# Changing a minibinder against ribosome-binding factor A

The target is ribosome-binding factor A: MPEQRARKYHQDRVAETLREEIGAMLEGELSDPRISFAHVSQVILNPGGKSAQVWVAVDGGNEAEEQTVQGLMAARGYIRHELLERTGKRRVPELTFHVDRSDRMKARIDELLGRSQKKRRNA

The starting binder is: ARERRAEREAEELLDMMLRALEEGNFEEIDRLYSKFLRAAASAGPDTRGIFYYYYYQFKYILKKLLR

Modelled complex:
Amino acid sequence: MPEQRARKYHQDRVAETLREEIGAMLEGELSDPRISFAHVSQVILNPGGKSAQVWVAVDGGNEAEEQTVQGLMAARGYIRHELLERTGKRRVPELTFHVDRSDRMKARIDELLGRSQKKRRNA
Amino acid sequence: ARERRAEREAEELLDMMLRALEEGNFEEIDRLYSKFLRAAASAGPDTRGIFYYYYYQFKYILKKLLR
Repeated sequence: MPEQRARKYHQDRVAETLREEIGAMLEGELSDPRISFAHVSQVILNPGGKSAQVWVAVDGGNEAEEQTVQGLMAARGYIRHELLERTGKRRVPELTFHVDRSDRMKARIDELLGRSQKKRRNA
Repeated sequence: ARERRAEREAEELLDMMLRALEEGNFEEIDRLYSKFLRAAASAGPDTRGIFYYYYYQFKYILKKLLR
């Protein structure tokens, strides 16, 4: 399916470009005090490519995470403007920001599975 | 708003699955995974990316249980 493969490659390339450019902005180009130290861990384009979900991994606890997402949502206009400038594209997907808790979640899962495996052996 | 609701729904299902794992209730884990898959299948195009993110978290749990 050459057409399907080409479309997937294009969407993957777009997502990676967004991750890189938003990541660069996050490192020192956003001055909102709500934004804690964070990095973009993943960008997923919704089908059709008109909107994108951006996950950020934030240093700090739950409050820092929520404040960072609030700051990023408030900065969406600036971020989209910069993305248009940097990529030269005529359109940039609508952005929504989320806290990436996957590292904490995997650590919790591994802990629980270790306890579960031990429980099954003792049973 | 739709995105936030989808995110909350997926997080709630994942939290329930983690509690079921802690309790050793594997039947409940299977039920919750099925419930997640149904929600993901009914998701509109503007929220499907959210379910893709959480899908990998559910798969991580199930993959580890099969080993």

Every structure and outcome here comes from computation, and none from experiment.

## F26Y

Q: The binder's F26, in helix 2, only grazes target S116 and R120. What happens if it becomes tyrosine?

A: The predicted effect is neutral. Y26 brushes the same residues, so its hydroxyl seems to add little. The starting design remains the running best.

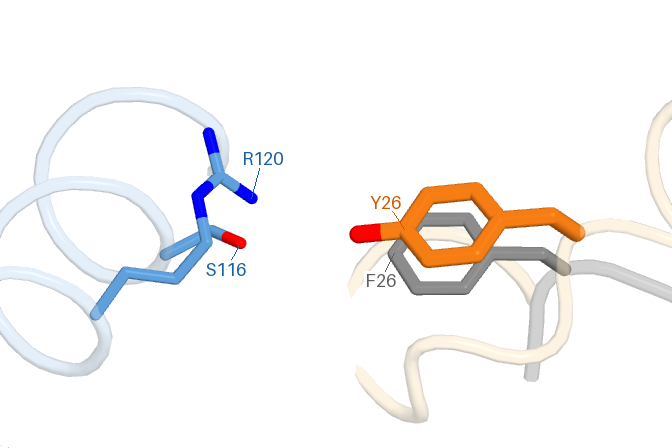
F26Y near target S116 and R120, with the old side chain gray, the new one orange and target residues blue. Only one of the repeated predictions is pictured each time, with dashes for its possible hydrogen bonds; a bond that most other predictions lack is treated as absent in the text.

## P45E

Q: Binder P45 sits in a loop, lightly touching target N46 and P47. What does glutamate do here?

A: This change is also predicted to be neutral and is not kept. E45 stays just as peripheral, probably leaving its charge to water.

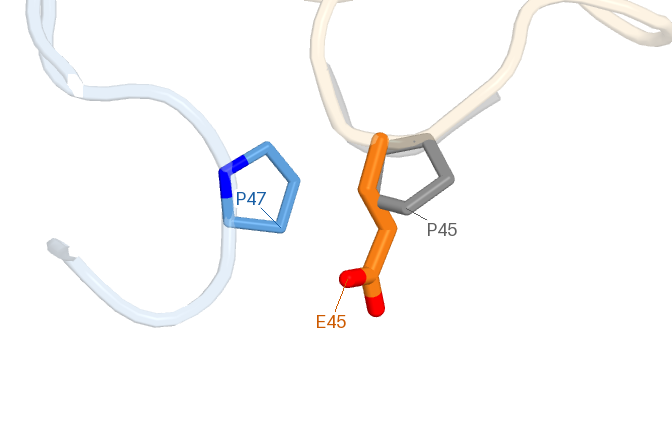
P45E beside target P47.

## G49A

Q: In binder helix 3, G49 hydrogen-bonds through its backbone to target N46. How does alanine fare?

A: The predicted effect is negative, and the mutant cannot be placed reliably on the target. A close backbone approach may leave no room for even a methyl group. G49 stays.

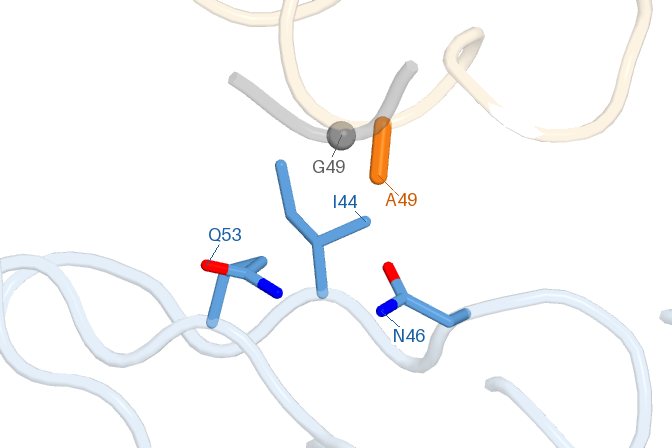
G49A with target I44, N46 and Q53.

## L65V

Q: Binder L65, late in helix 3, rests against target L113. What follows from changing it to valine?

A: A negative effect is predicted, with no trustworthy binding arrangement. Valine is shorter and less suited to helices, so it may fail to reach L113 or loosen the helix end. L65 stays.

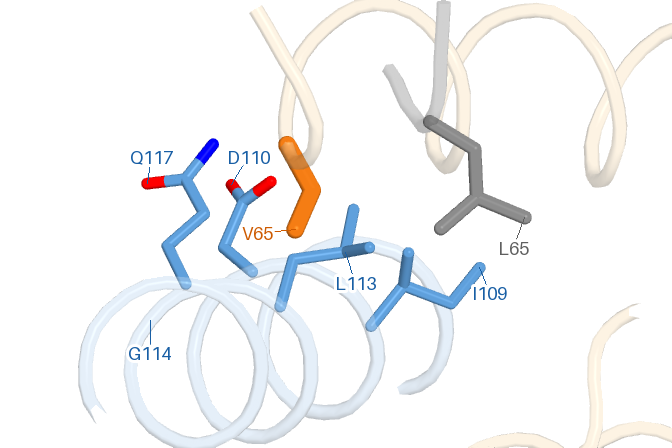
L65V overlaid on the earlier pose, near target I109, D110 and L113.

## Q57P

Q: Binder Q57, midway along helix 3, lies against target S102. What happens with proline?

A: The predicted effect is strongly positive, making this the running best. P57 meets target M105, as does binder Y54, and binder Y53 gains a hydrogen bond to the target's S102 backbone. Binder L18 loses contact with target M105 and I109.

Proline usually disrupts helices because it lacks a backbone NH. Here its compact, nonpolar ring may suit the methionine and let the helix settle differently.

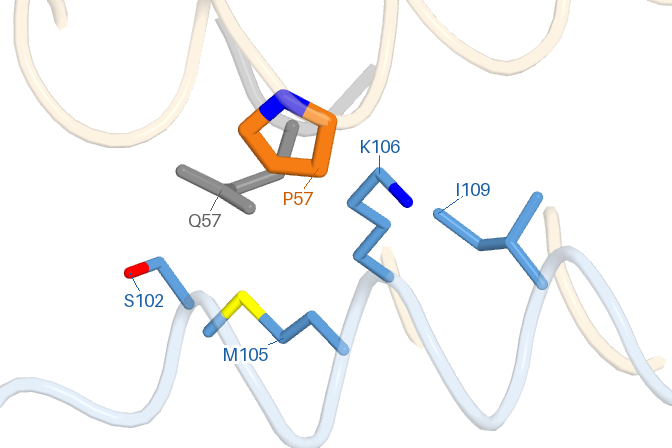
Q57P among target S102, M105, K106 and I109.

## Y52V

Q: Binder Y52, in helix 3, covers I44 on a target strand. What does valine make of that position?

A: Its predicted effect is strongly negative, and the placement becomes uncertain. Valine is hydrophobic but probably too short to replace the ring's broad contact. Y52 stays.

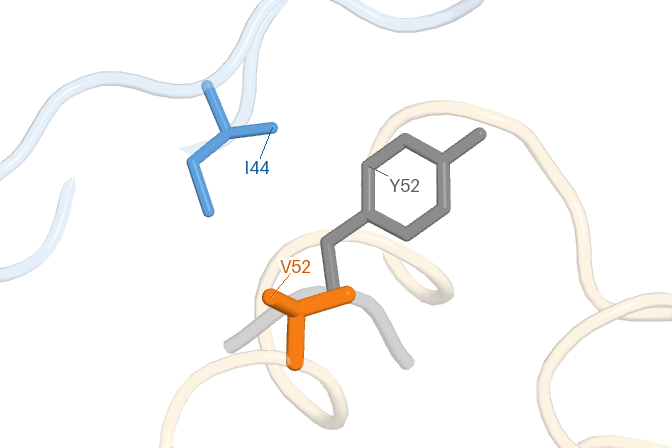
Y52V overlaid on the earlier pose, beside target I44.

## R48K

Q: Early in helix 3, binder R48 leans on P47 in a target loop. How does lysine compare?

A: The prediction is positive, and this mutant becomes the running best. K48 keeps both the charge and the P47 contact, so the contacts do not explain the gain.

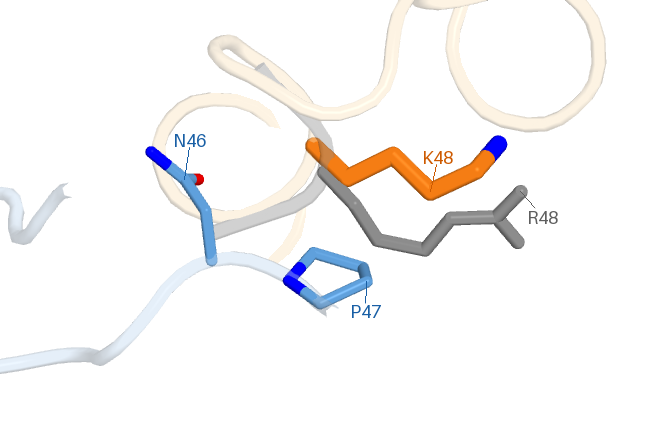
R48K near target N46 and P47.

## Y53E

Q: Binder Y53, in helix 3, lies against target W55 and hydrogen-bonds to D100 and the backbone of R101 and S102. What if it becomes glutamate?

A: A large negative effect is predicted, and no dependable complex emerges. Glutamate removes the aromatic ring and would put negative charge near D100, both plausible costs. Y53 stays.

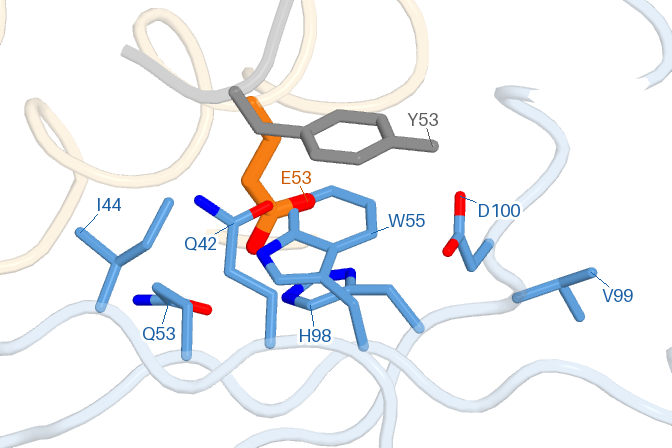
Y53E overlaid on the earlier pose, near target W55, H98 and D100.

## L66K

Q: Binder L66, in the tail after helix 3, has no lasting contact with the target. What does lysine do?

A: The predicted effect is positive, giving a new running best. K66 makes no persistent contact either. Lysine may suit an exposed position better than leucine, but the interface offers no explanation.

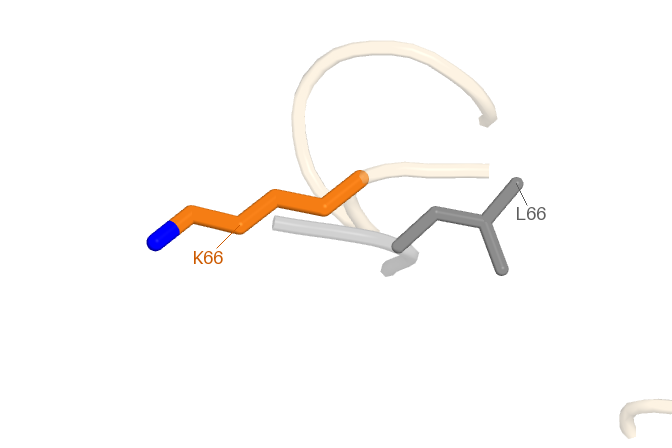
L66K, with no target residue close enough to draw.

## L21E

Q: In helix 1, binder L21 nestles against target L112 and L113. How does glutamate fare?

A: The change has a negative predicted effect and is dropped. E21 retains L113, hydrogen-bonds to target S116 and R120, and forms a salt bridge with R120. Binder I50 gains target W55, and binder K64 pairs with target D110.

However, position 21 loses L112, as does binder E22, while binder L14 loses target M105 and binder E3 loses its hydrogen bond to target T96. The new polar contacts apparently cannot repay the lost packing.

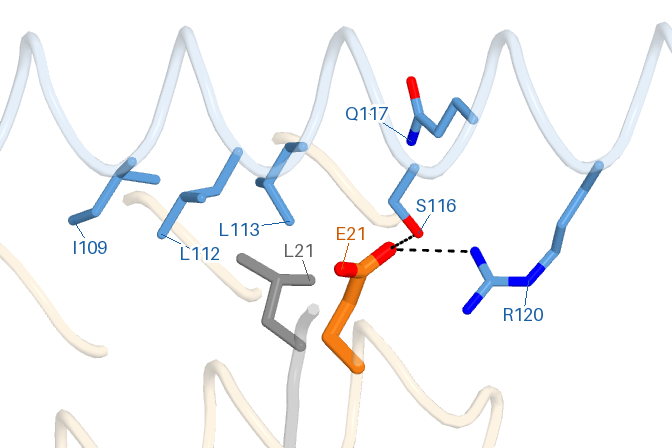
L21E near target L112, L113, S116 and R120.

## P57Y

Q: Binder P57 sits against target M105. What happens when tyrosine takes its place?

A: The predicted effect is strongly negative, with no reliable docking. The large ring may crowd a spot that proline fits, or proline's influence on the backbone may be missed. P57 stays.

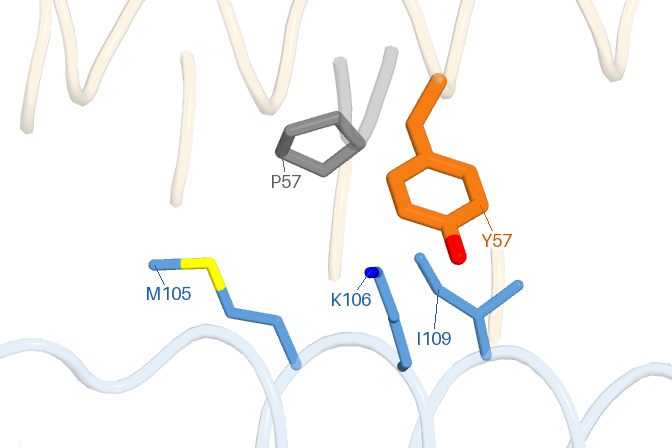
P57Y overlaid on the earlier pose, near target M105, K106 and I109.

## I61A

Q: Binder I61, in helix 3, presses against target I109. What comes of trimming it to alanine?

A: The predicted effect is negative, so I61 stays. A61 still touches I109, binder M17 and L21 now reach it too, and binder E3 gains a hydrogen bond to target Q53. Even so, a methyl group probably fills this hydrophobic space less well.

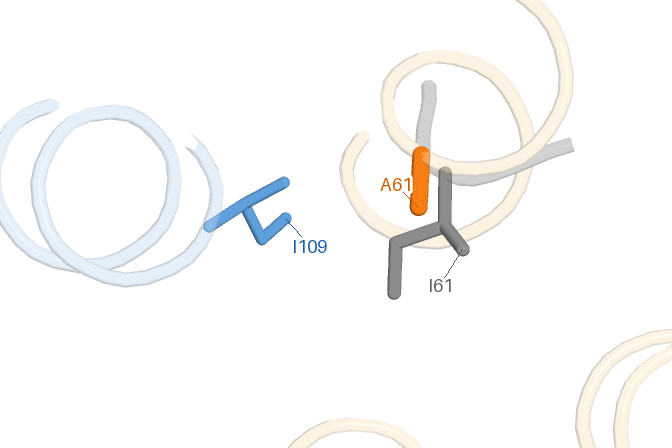
I61A beside target I109.

## E3Q, Y56Q and K59E

Q: Binder E3, in helix 1, touches and hydrogen-bonds to target T96, while Y56 and K59, in helix 3, make no regular target contact. What happens when they become glutamine, glutamine and glutamate?

A: Together they have a positive predicted effect and become the running best. Q3 still touches T96 but hydrogen-bonds to target Q53 instead. Q56 hydrogen-bonds to target Q42, and E59 remains out of contact. Glutamine can both donate and accept hydrogen bonds, which may suit these polar strand residues, but no single change can be credited.

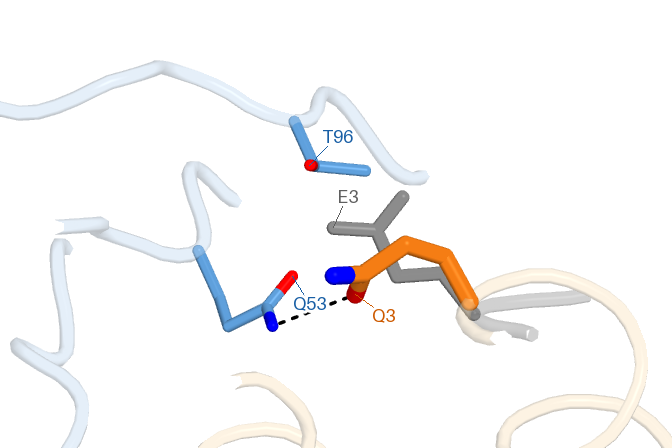
E3Q with target Q53 and T96.

## Y60T

Q: Binder Y60, in helix 3, spans target K106, I109 and D110, hydrogen-bonding to D110. What does threonine do?

A: The prediction is strongly negative. T60 holds no stable contact, the binder shifts, and its Q56 loses the bond to target Q42. Threonine has a hydroxyl but presumably lacks the ring's reach and surface. Y60 stays.

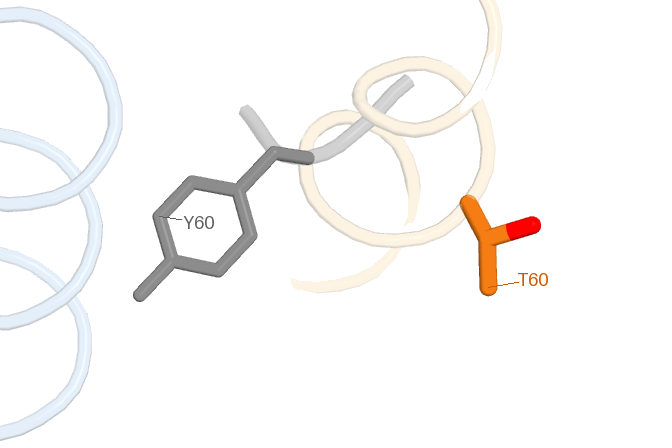
Y60T, with the old binder overlaid on the new pose and no target residue close enough to draw.

## Q56M

Q: Binder Q56 hydrogen-bonds to target Q42. How does methionine compare?

A: The predicted effect is neutral, and Q56 is retained. M56 gives up that bond and lies against target S102 and K106. Either the new packing compensates, or neither interaction matters much.

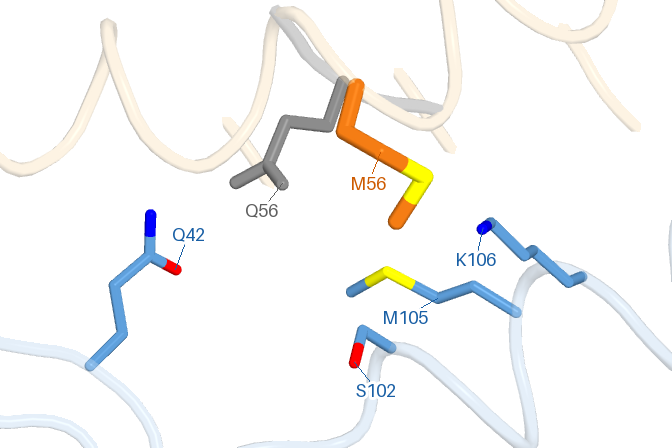
Q56M among target Q42, S102, M105 and K106.

## K48I, Q56Y and P57Q

Q: Binder K48 touches target P47, Q56 bonds to target Q42, and P57 meets target M105. What if they become isoleucine, tyrosine and glutamine?

A: The combined predicted effect is strongly negative, leaving the binder without a credible placement, and none is kept. Losing proline is a reasonable suspect, given how Q57P fared, but the other changes could contribute.

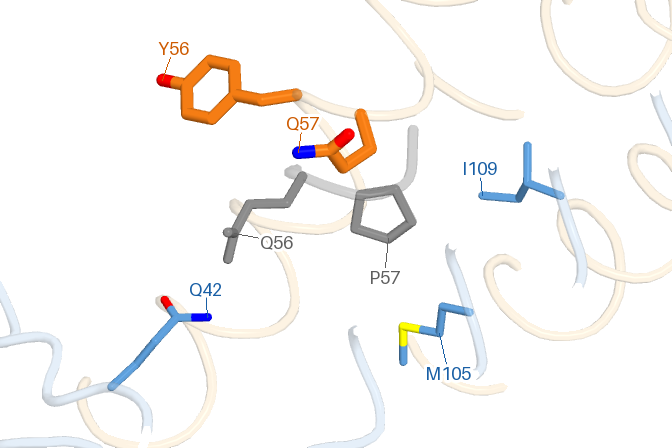
P57Q and Q56Y overlaid on the earlier pose, near target Q42, M105 and I109.

## E11S

Q: Binder E11, in helix 1, forms a salt bridge with target R101. What happens with serine?

A: The predicted effect is neutral, leaving the running best unchanged. S11 falls out of contact, while binder E7 gains contact with target W55. The bridge seems dispensable, perhaps because water competes for both charges.

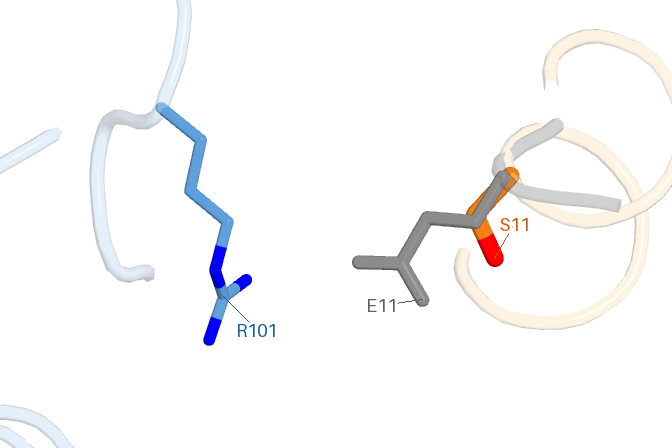
E11S near target R101.

## What the target wants

The overall best carries E3Q, R48K, Y56Q, Q57P, K59E and L66K. It is predicted to be far better than the start, with a confidently modelled interface.

Its sequence is: ARQRRAEREAEELLDMMLRALEEGNFEEIDRLYSKFLRAAASAGPDTKGIFYYYYQPFEYILKKLKR

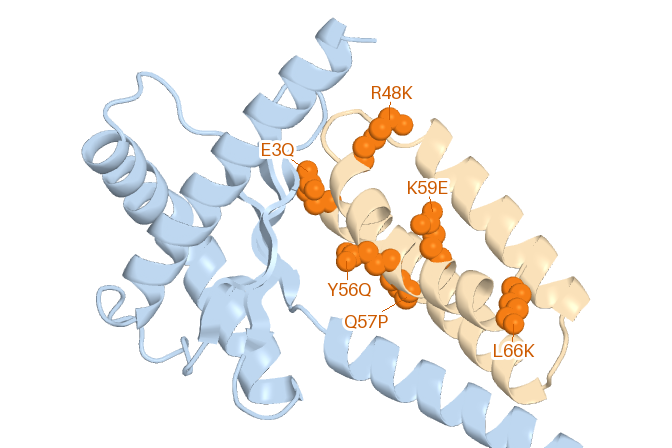
The final complex, with the target pale blue, the binder pale orange and the changed side chains as orange spheres.

The predictions favor an interface carried largely by binder helix 3. They favor tyrosine at 52 against target I44, at 53 between target W55 and the D100 loop, and at 60 across target K106, I109 and D110. Position 49 does best as glycine beside target N46, and 57 as proline against target M105.

Along the target's hydrophobic stripe of I109, L112 and L113, the predictions favor full-sized aliphatic side chains: binder L21, I61 and L65. Lysine is preferred at binder positions 48 and 66, for unclear reasons, while 11, 26, 45 and 56 each tolerate an alternative.

The changes to avoid, on these predictions, are shrinking the tyrosines or hydrophobic anchors, adding bulk at 49 or 57, and placing negative charge at 21 or 53.